# Nanobody substitutions against a phosphatidylethanolamine-binding protein

The surface covered by this nanobody consisted mostly of loops, with hydrophobic side chains lying among polar and charged ones. It belonged to a phosphatidylethanolamine-binding protein from Pseudomonadota.

Target sequence: MRKSLMALSLLALSIGSAAAADFSLSIPGLKDGGTAPETMVLNGMDCKGGNISPELAWKGAPAGTKSFALTFYDPDAPTGSGFWHWAVLDIPATATGLPAGAGEPSKGQLPKGARIGNSDFGDPSYAGPCPPVGSGAHRLQFVLHALKTEKLPDLAGKTGALTGFLVNANEIARASFTLKLAR

Starting nanobody: DVQLVESGGGLVQPGGSLRLSCAASGFTSRLKWMGWFRQAPGKEREFIGAILIKSGITWYAYSEKGRFTISRDNSKNTLYLQMNSLRPEDTAVYYCAATEKRYPGKEDFVYWGQGTLVTVSS

Predicted structure:
Amino acid sequence: MRKSLMALSLLALSIGSAAAADFSLSIPGLKDGGTAPETMVLNGMDCKGGNISPELAWKGAPAGTKSFALTFYDPDAPTGSGFWHWAVLDIPATATGLPAGAGEPSKGQLPKGARIGNSDFGDPSYAGPCPPVGSGAHRLQFVLHALKTEKLPDLAGKTGALTGFLVNANEIARASFTLKLAR
Amino acid sequence: DVQLVESGGGLVQPGGSLRLSCAASGFTSRLKWMGWFRQAPGKEREFIGAILIKSGITWYAYSEKGRFTISRDNSKNTLYLQMNSLRPEDTAVYYCAATEKRYPGKEDFVYWGQGTLVTVSS
Repeated sequence: MRKSLMALSLLALSIGSAAAADFSLSIPGLKDGGTAPETMVLNGMDCKGGNISPELAWKGAPAGTKSFALTFYDPDAPTGSGFWHWAVLDIPATATGLPAGAGEPSKGQLPKGARIGNSDFGDPSYAGPCPPVGSGAHRLQFVLHALKTEKLPDLAGKTGALTGFLVNANEIARASFTLKLAR
Repeated sequence: DVQLVESGGGLVQPGGSLRLSCAASGFTSRLKWMGWFRQAPGKEREFIGAILIKSGITWYAYSEKGRFTISRDNSKNTLYLQMNSLRPEDTAVYYCAATEKRYPGKEDFVYWGQGTLVTVSS
């Protein structure tokens, strides 16, 4: 009983551990669970940040990855459905990151074939966080989705919720990096 | 040229409610946000809140505590301010304003109506 279960469990643990440990997302200079820097914060409304999307780096995408999508989402925003700050779609499988400032469409810093979906402000650009004063710490979630398709339908990128639905339908793995911000 | 015209002001008792309207006309296609400001006698103009025309996202002044609601008619260029539980300190001229800026601060609102007077008095 123990020998057969241990052999099967070790194989399953090895496969599971290798897959989970291989696919990772990082933001150079920041710690997962750490505080979002002022450079990322919105420049407008009640905030005076830089409105600059961070540099992102990733590695270890699973075999079968045909593209990536990157989402930046605040589930704690008091909207009834969170707030979608940024979506980058159709990222080629050869890409290993995005440079700082890639969320500004006029800079032309996306990998060939990639596109920016609408934020919940309704424009195809990065919109930095600006949580309401006194609303507590908001979890600001970057998720890199490895997808089994090279491109998503045009409906991906129309809204954050629809983007999330289409991304999840095509996802084979994900890696995440969460920042926090309170005001 | 953008024109903003407020209406719906008047005399109301403390605890009462009032709904202000703002009709926008002219070259409105460049506007990104419409919002409300007020100015009480002898005071500086105060931001109340604004709405993003395209998506309906609202932005309220931090000092606003939920008595006022901003909305927009989806078929008209008309902005609304619903004011509830009115108090004498809400007595002011209420201004409709607009901006072309995607992520505005309060200072970026450059189109203004003439204002409508709200008096809260017993």

All structures and changes in binding were computed predictions, with nothing measured at the bench. Numbering runs sequentially along each chain rather than following an antibody scheme. Every substitution was made in the nanobody, on the best design so far, called the current lead.

## Ile57Trp + Pro104Asn

Ile57 in CDR2 rested against target Phe83 and Asp120, while Pro104 in CDR3 shared a backbone hydrogen bond with target Met45. Replacing them with tryptophan and asparagine caused a large predicted loss. No reliable binding arrangement emerged, so the effects of added bulk and of losing proline could not be separated.

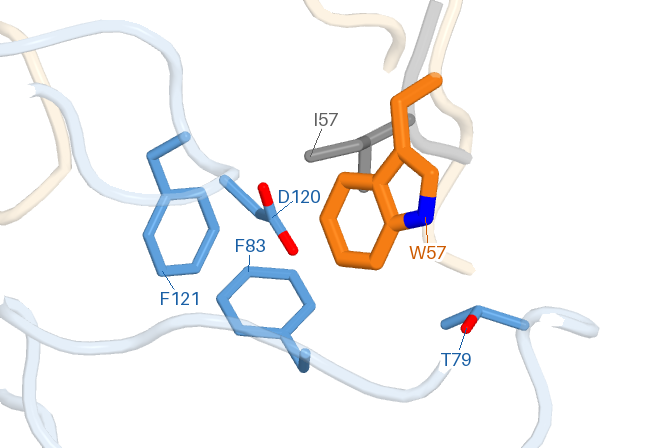
Ile57Trp near target Phe83 and Asp120, with the old side chain gray, the new one orange and target residues blue. Here and below, any dashes link polar atoms that lie close in one sampled model; some don't hold up in repeat predictions, and the text doesn't count them.

## Tyr103Met + Gly105Leu

In CDR3, Tyr103 lay against target Leu42, Phe121 and Ala127, and Gly105 grazed target Met45. With methionine and leucine there, predicted binding was about the same, and the starting design remained the current lead. Met103 kept the tyrosine's partners, and Leu105 met target Gly44. Elsewhere, binder Arg102 and Lys106 gained salt bridges to target Asp123 and Asp46, while binder Lys54 lost its hydrogen bond to target Gly122. Gains and losses may have cancelled.

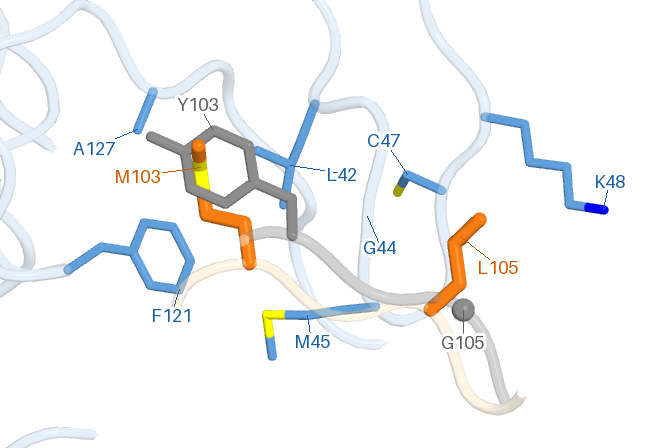
Tyr103Met + Gly105Leu with target Leu42, Gly44, Met45, Phe121 and Ala127.

## Ile57Tyr + Pro104Met

Tyrosine replaced the isoleucine beside target Phe83 and Asp120, and methionine replaced the proline bonded to target Met45. This variant greatly underperformed in silico and could not be placed confidently on the target. Either substitution could have been responsible.

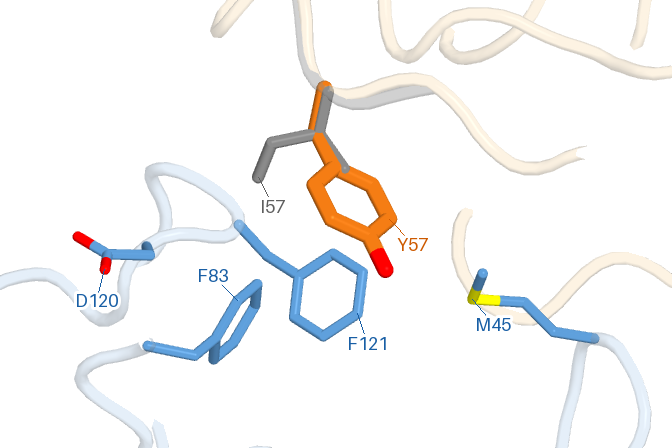
Ile57Tyr laid onto the current lead's pose, near target Phe83 and Asp120.

## Pro104Arg

Binder Pro104, the backbone partner of target Met45, was changed alone to arginine. Predicted binding was far weaker, with no dependable pose. Arginine also has a backbone carbonyl to accept that hydrogen bond, so the likelier explanation was shape: proline's ring restricts the backbone and may have held CDR3 in position.

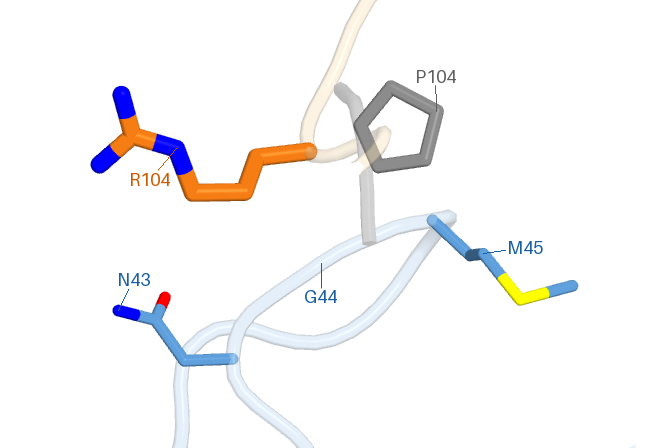
Pro104Arg laid onto the current lead's pose, beside target Asn43, Gly44 and Met45.

## Ile57Leu + Trp59Tyr

In CDR2, Ile57 touched target Phe83 and Asp120, while Trp59 covered target Met45 and Asp46 and hydrogen-bonded to the latter. Leucine and tyrosine made a much poorer predicted binder, whose placement was uncertain. Although both substitutions were conservative, altered branching or a smaller aromatic side chain could have spoiled a close fit.

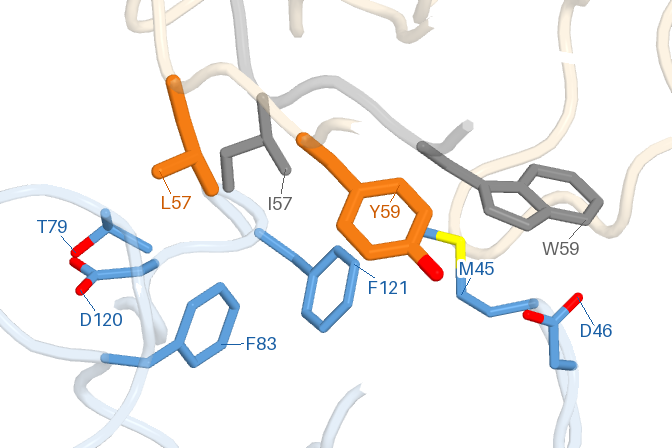
Ile57Leu + Trp59Tyr with target Met45, Asp46, Phe83 and Asp120.

## Ser55Thr + Tyr103Phe

Ser55 in CDR2 only brushed target Asp120 and Phe121, whereas binder Tyr103 sat against target Leu42, Phe121 and Ala127. The variant outperformed the starting design in silico and became the current lead. Thr55 now pressed on target Phe121, and Phe103 retained the tyrosine's contacts. Threonine's extra methyl group plausibly improved the packing, although neither substitution was tested alone.

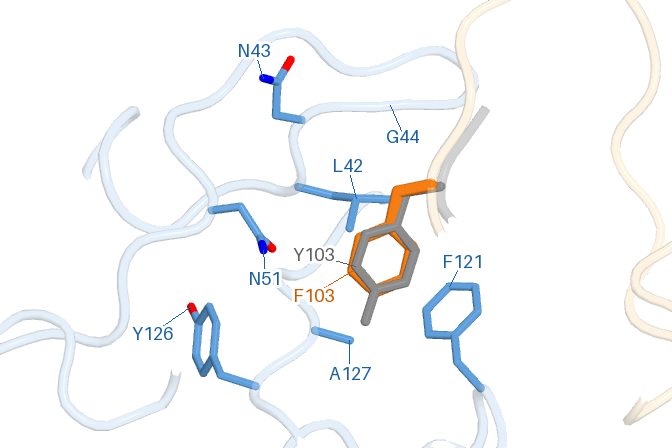
Tyr103Phe among target Leu42, Phe121 and Ala127.

## Leu52Trp + Phe103Leu

Leu52 in CDR2 and Phe103 in CDR3 both contacted target Phe121, with Phe103 also reaching target Leu42 and Ala127. Enlarging the first and shrinking the second brought a large predicted loss. Without a trustworthy pose, crowding by tryptophan and poorer coverage by leucine remained only possibilities.

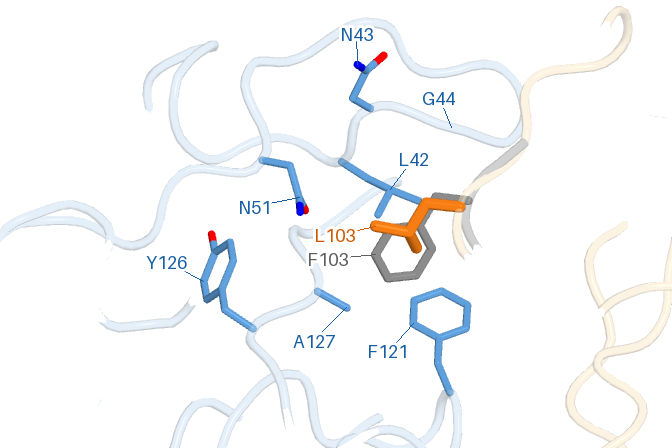
Phe103Leu among target Leu42, Phe121 and Ala127.

## Lys106Arg

Lys106 in CDR3, which had no consistent target contact in the current lead, became arginine. Predicted binding was stronger, and the substitution was carried forward. Arg106 formed a salt bridge with target Asp46. Since the charge was unchanged, arginine's longer reach and broad guanidinium group probably made the carboxylate easier to engage.

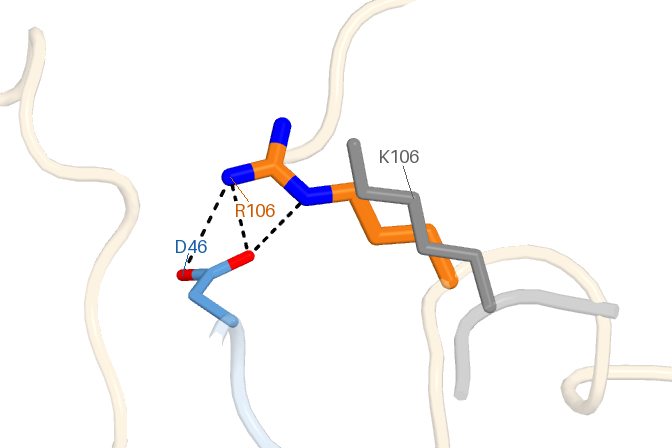
Lys106Arg beside target Asp46.

## Arg102Asn + Pro104Leu

Arg102 in CDR3 lay along target Asp123 and hydrogen-bonded to target Ser125, while Pro104 held the backbone of target Met45. With asparagine and leucine, the design underperformed heavily in silico and lacked a credible pose. Removing proline may have sufficed, as with Pro104Arg, leaving the cost of Arg102Asn unknown.

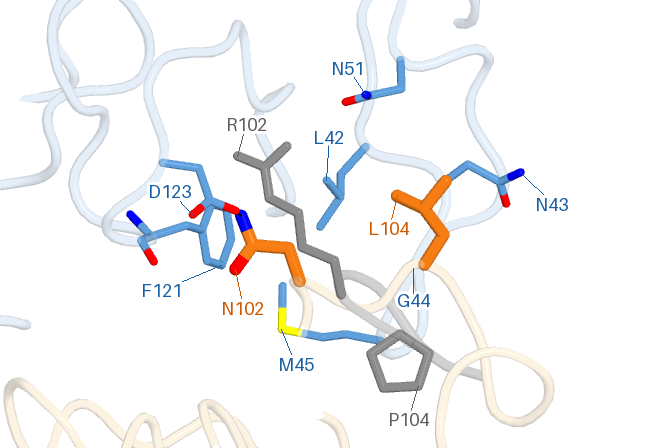
Arg102Asn + Pro104Leu with target Met45, Phe121 and Asp123.

## Leu52Trp + Arg102Met

Tryptophan replaced the leucine on target Phe121, and methionine replaced the arginine contacting target Asp123 and Ser125. The result was a far poorer predicted binder, with no reliable contacts to inspect. Both variants containing Trp52 had now fared badly, suggesting excess bulk, though losing a positive charge beside an aspartate could also have mattered.

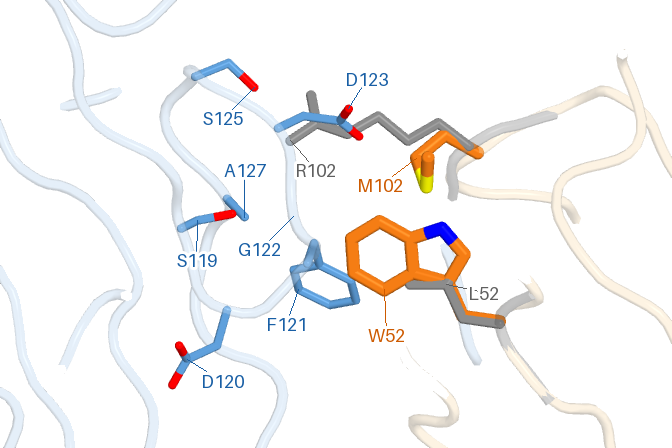
Leu52Trp + Arg102Met laid onto the current lead's pose, near target Phe121, Asp123 and Ser125.

## Trp33Tyr + Pro104Tyr

Trp33 in CDR1 leaned on target Met45, the residue whose backbone bonded to binder Pro104. Changing both to tyrosine weakened predicted binding sharply and left the complex ill defined. Proline loss was again a plausible cause, so little could be concluded about Trp33.

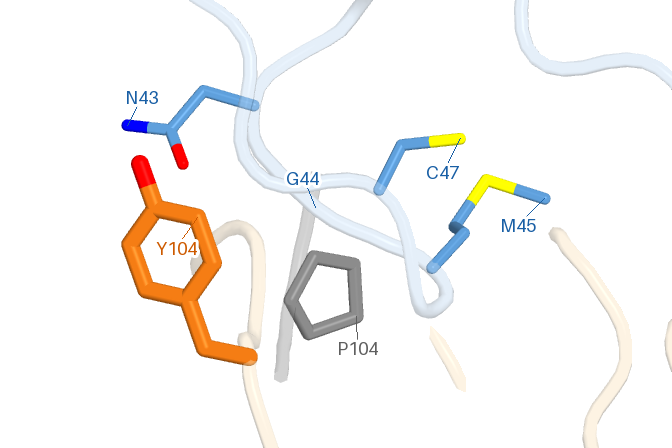
Pro104Tyr laid onto the current lead's pose, beside target Asn43, Gly44 and Met45.

## Phe103Tyr + Gly105Asp

Binder Phe103, on target Leu42, Phe121 and Ala127, returned to tyrosine, and Gly105, which lacked a steady partner, became aspartate. The pair gave a predicted gain and became the current lead. Tyr103 kept the same neighbours. Asp105 hydrogen-bonded to the backbone of target Met45 and formed a salt bridge with target Lys48, although it also approached the negatively charged target Asp46. The new attractions probably outweighed that repulsion, but the restored hydroxyl may have contributed too.

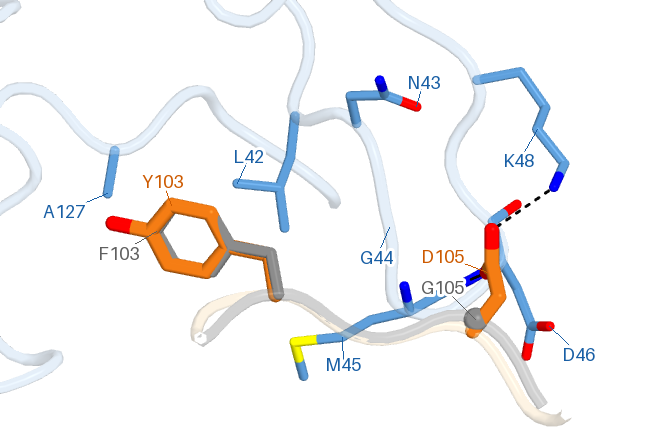
Phe103Tyr + Gly105Asp with target Leu42, Met45, Asp46 and Lys48.

## Tyr103Met

Methionine alone replaced the tyrosine resting on target Leu42, Phe121 and Ala127. Predicted binding was weaker. Met103 reached the same residues, while binder Ile57 shifted from target Phe121 to Asp120. A flexible chain may have filled this site less well than a ring, a cost perhaps offset by other new contacts in the earlier pairing with Gly105Leu.

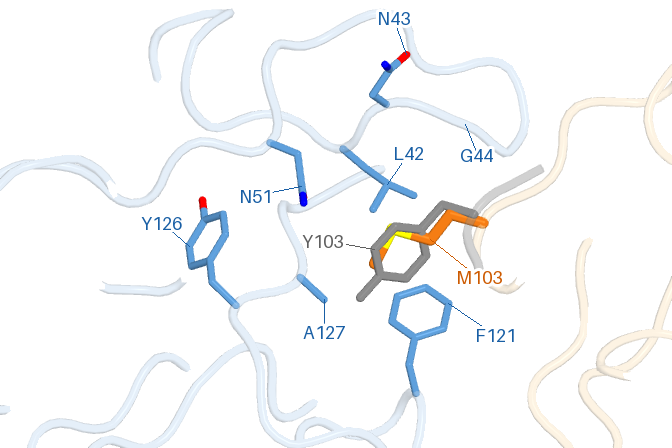
Tyr103Met among target Leu42, Phe121 and Ala127.

## Leu52Tyr + Lys54Asp

In CDR2, Leu52 touched target Phe121, while Lys54 hydrogen-bonded to the backbone of target Gly122 and formed a salt bridge with target Asp123. The variant underperformed the current lead in silico. Tyr52 kept the packing and added hydrogen bonds to the target's Phe121 backbone and Asp123, but Asp54 lost the lysine's interactions and merely skimmed Phe121. Reversing the charge near an acidic residue probably cost more than tyrosine supplied.

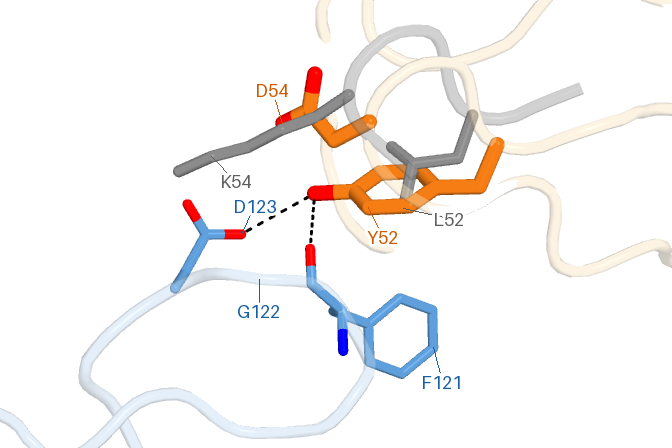
Leu52Tyr + Lys54Asp with target Phe121, Gly122 and Asp123.

## Leu52Val

The leucine against target Phe121 was shortened to valine. Predicted binding hardly changed, and the current lead was retained. Val52 still reached Phe121, although binder Ile57 no longer did. Binder Lys32 gained a salt bridge to target Asp123, and Thr55 a hydrogen bond to the backbone of target Asp120. Small adjustments apparently accommodated the shorter side chain.

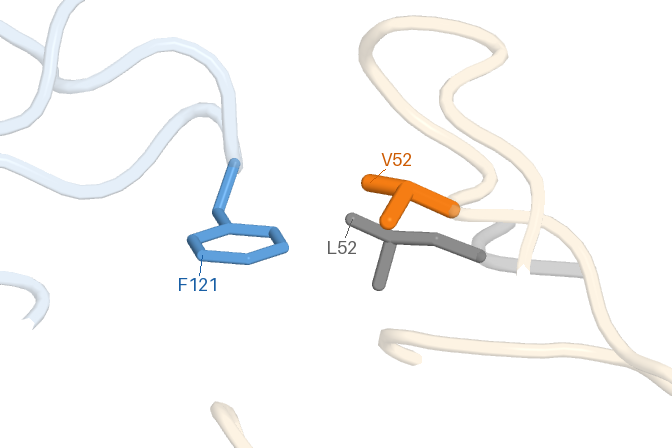
Leu52Val beside target Phe121.

## Tyr103Phe + Asp105Lys

Binder Tyr103, on target Leu42, Phe121 and Ala127, lost its hydroxyl, while Asp105, bonded to target Met45 and Lys48, reversed its charge. The variant roughly matched the current lead in silico and was not carried forward. Phe103 preserved the packing, and Lys105 hydrogen-bonded to target Asn43. That bond and relief from repulsion by target Asp46 may have balanced the lost interactions, so a negative charge did not appear essential here.

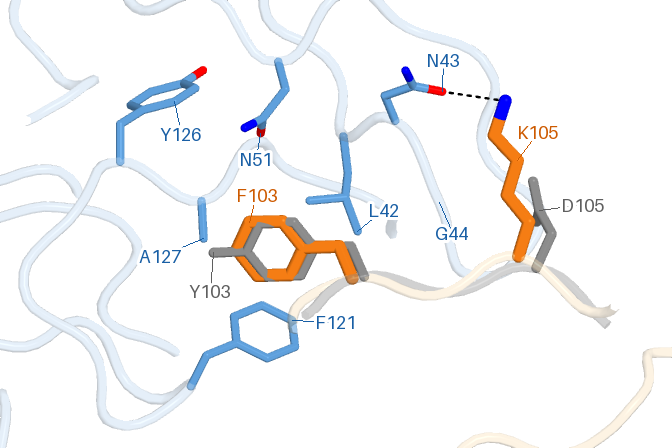
Tyr103Phe + Asp105Lys with target Leu42, Asn43, Phe121 and Ala127.

## Tyr103Ile + Asp105Met

Isoleucine replaced the ring on target Leu42, Phe121 and Ala127, and methionine replaced the aspartate engaging target Met45 and Lys48. A predicted loss followed. Ile103 exchanged target Ala127 for Gly44, Met105 lay against target Asn43, Gly44 and Lys48 without the former polar bonds, and binder Ile57 left target Phe121. Poorer shape matching, lost polar interactions or both could have been responsible.

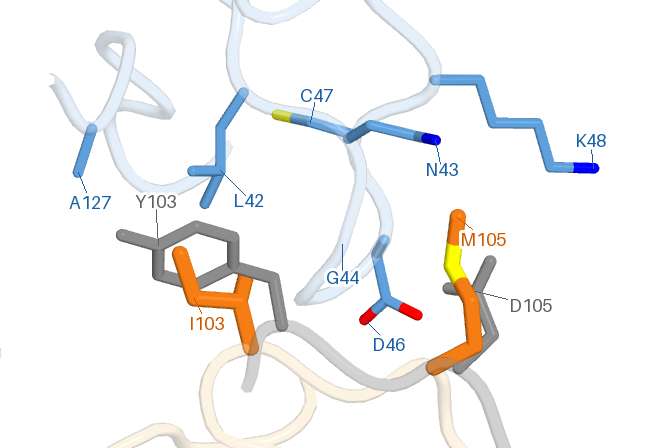
Tyr103Ile + Asp105Met with target Leu42, Asn43, Gly44 and Lys48.

## The final design and the target's preferences

The best design carried Ser55Thr + Gly105Asp + Lys106Arg, with position 103 back at tyrosine. It was a far better predicted binder than the start, and its modelled interface was moderately confident.

Final sequence: DVQLVESGGGLVQPGGSLRLSCAASGFTSRLKWMGWFRQAPGKEREFIGAILIKTGITWYAYSEKGRFTISRDNSKNTLYLQMNSLRPEDTAVYYCAATEKRYPDREDFVYWGQGTLVTVSS

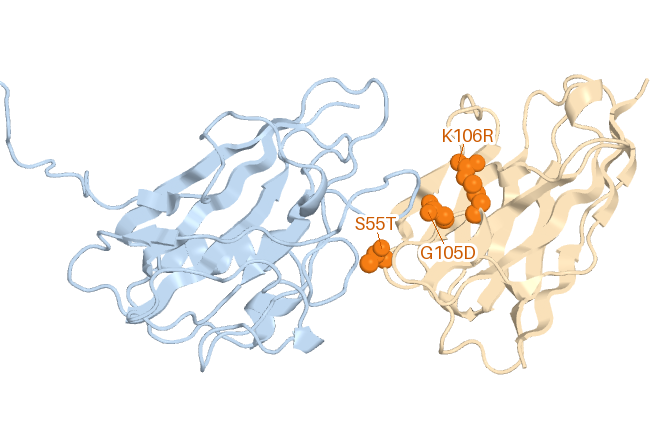
The final complex, with the target pale blue, the binder pale orange and the Thr55, Asp105 and Arg106 side chains as orange spheres.

The predictions favored surrounding target Phe121 with leucine or valine at binder position 52, threonine at 55, isoleucine at 57 and an aromatic ring at 103. Around target Met45, they favored keeping binder Pro104, with Trp33 and Trp59 providing cover, although neither tryptophan was tested alone. Positive side chains suited the acidic residues, with binder Lys54 and Arg102 near target Asp123, and binder Arg106 at target Asp46. Position 105 accommodated a hydrogen-bonding side chain of either charge.

The clearest thing to avoid was replacing Pro104, which always came with a large predicted loss. Non-aromatic residues at 103 brought no predicted benefit and usually a cost. On the weaker evidence of paired substitutions, the predictions also disfavored tryptophan at 52, an acid at 54, and changing Ile57 and Trp59 together.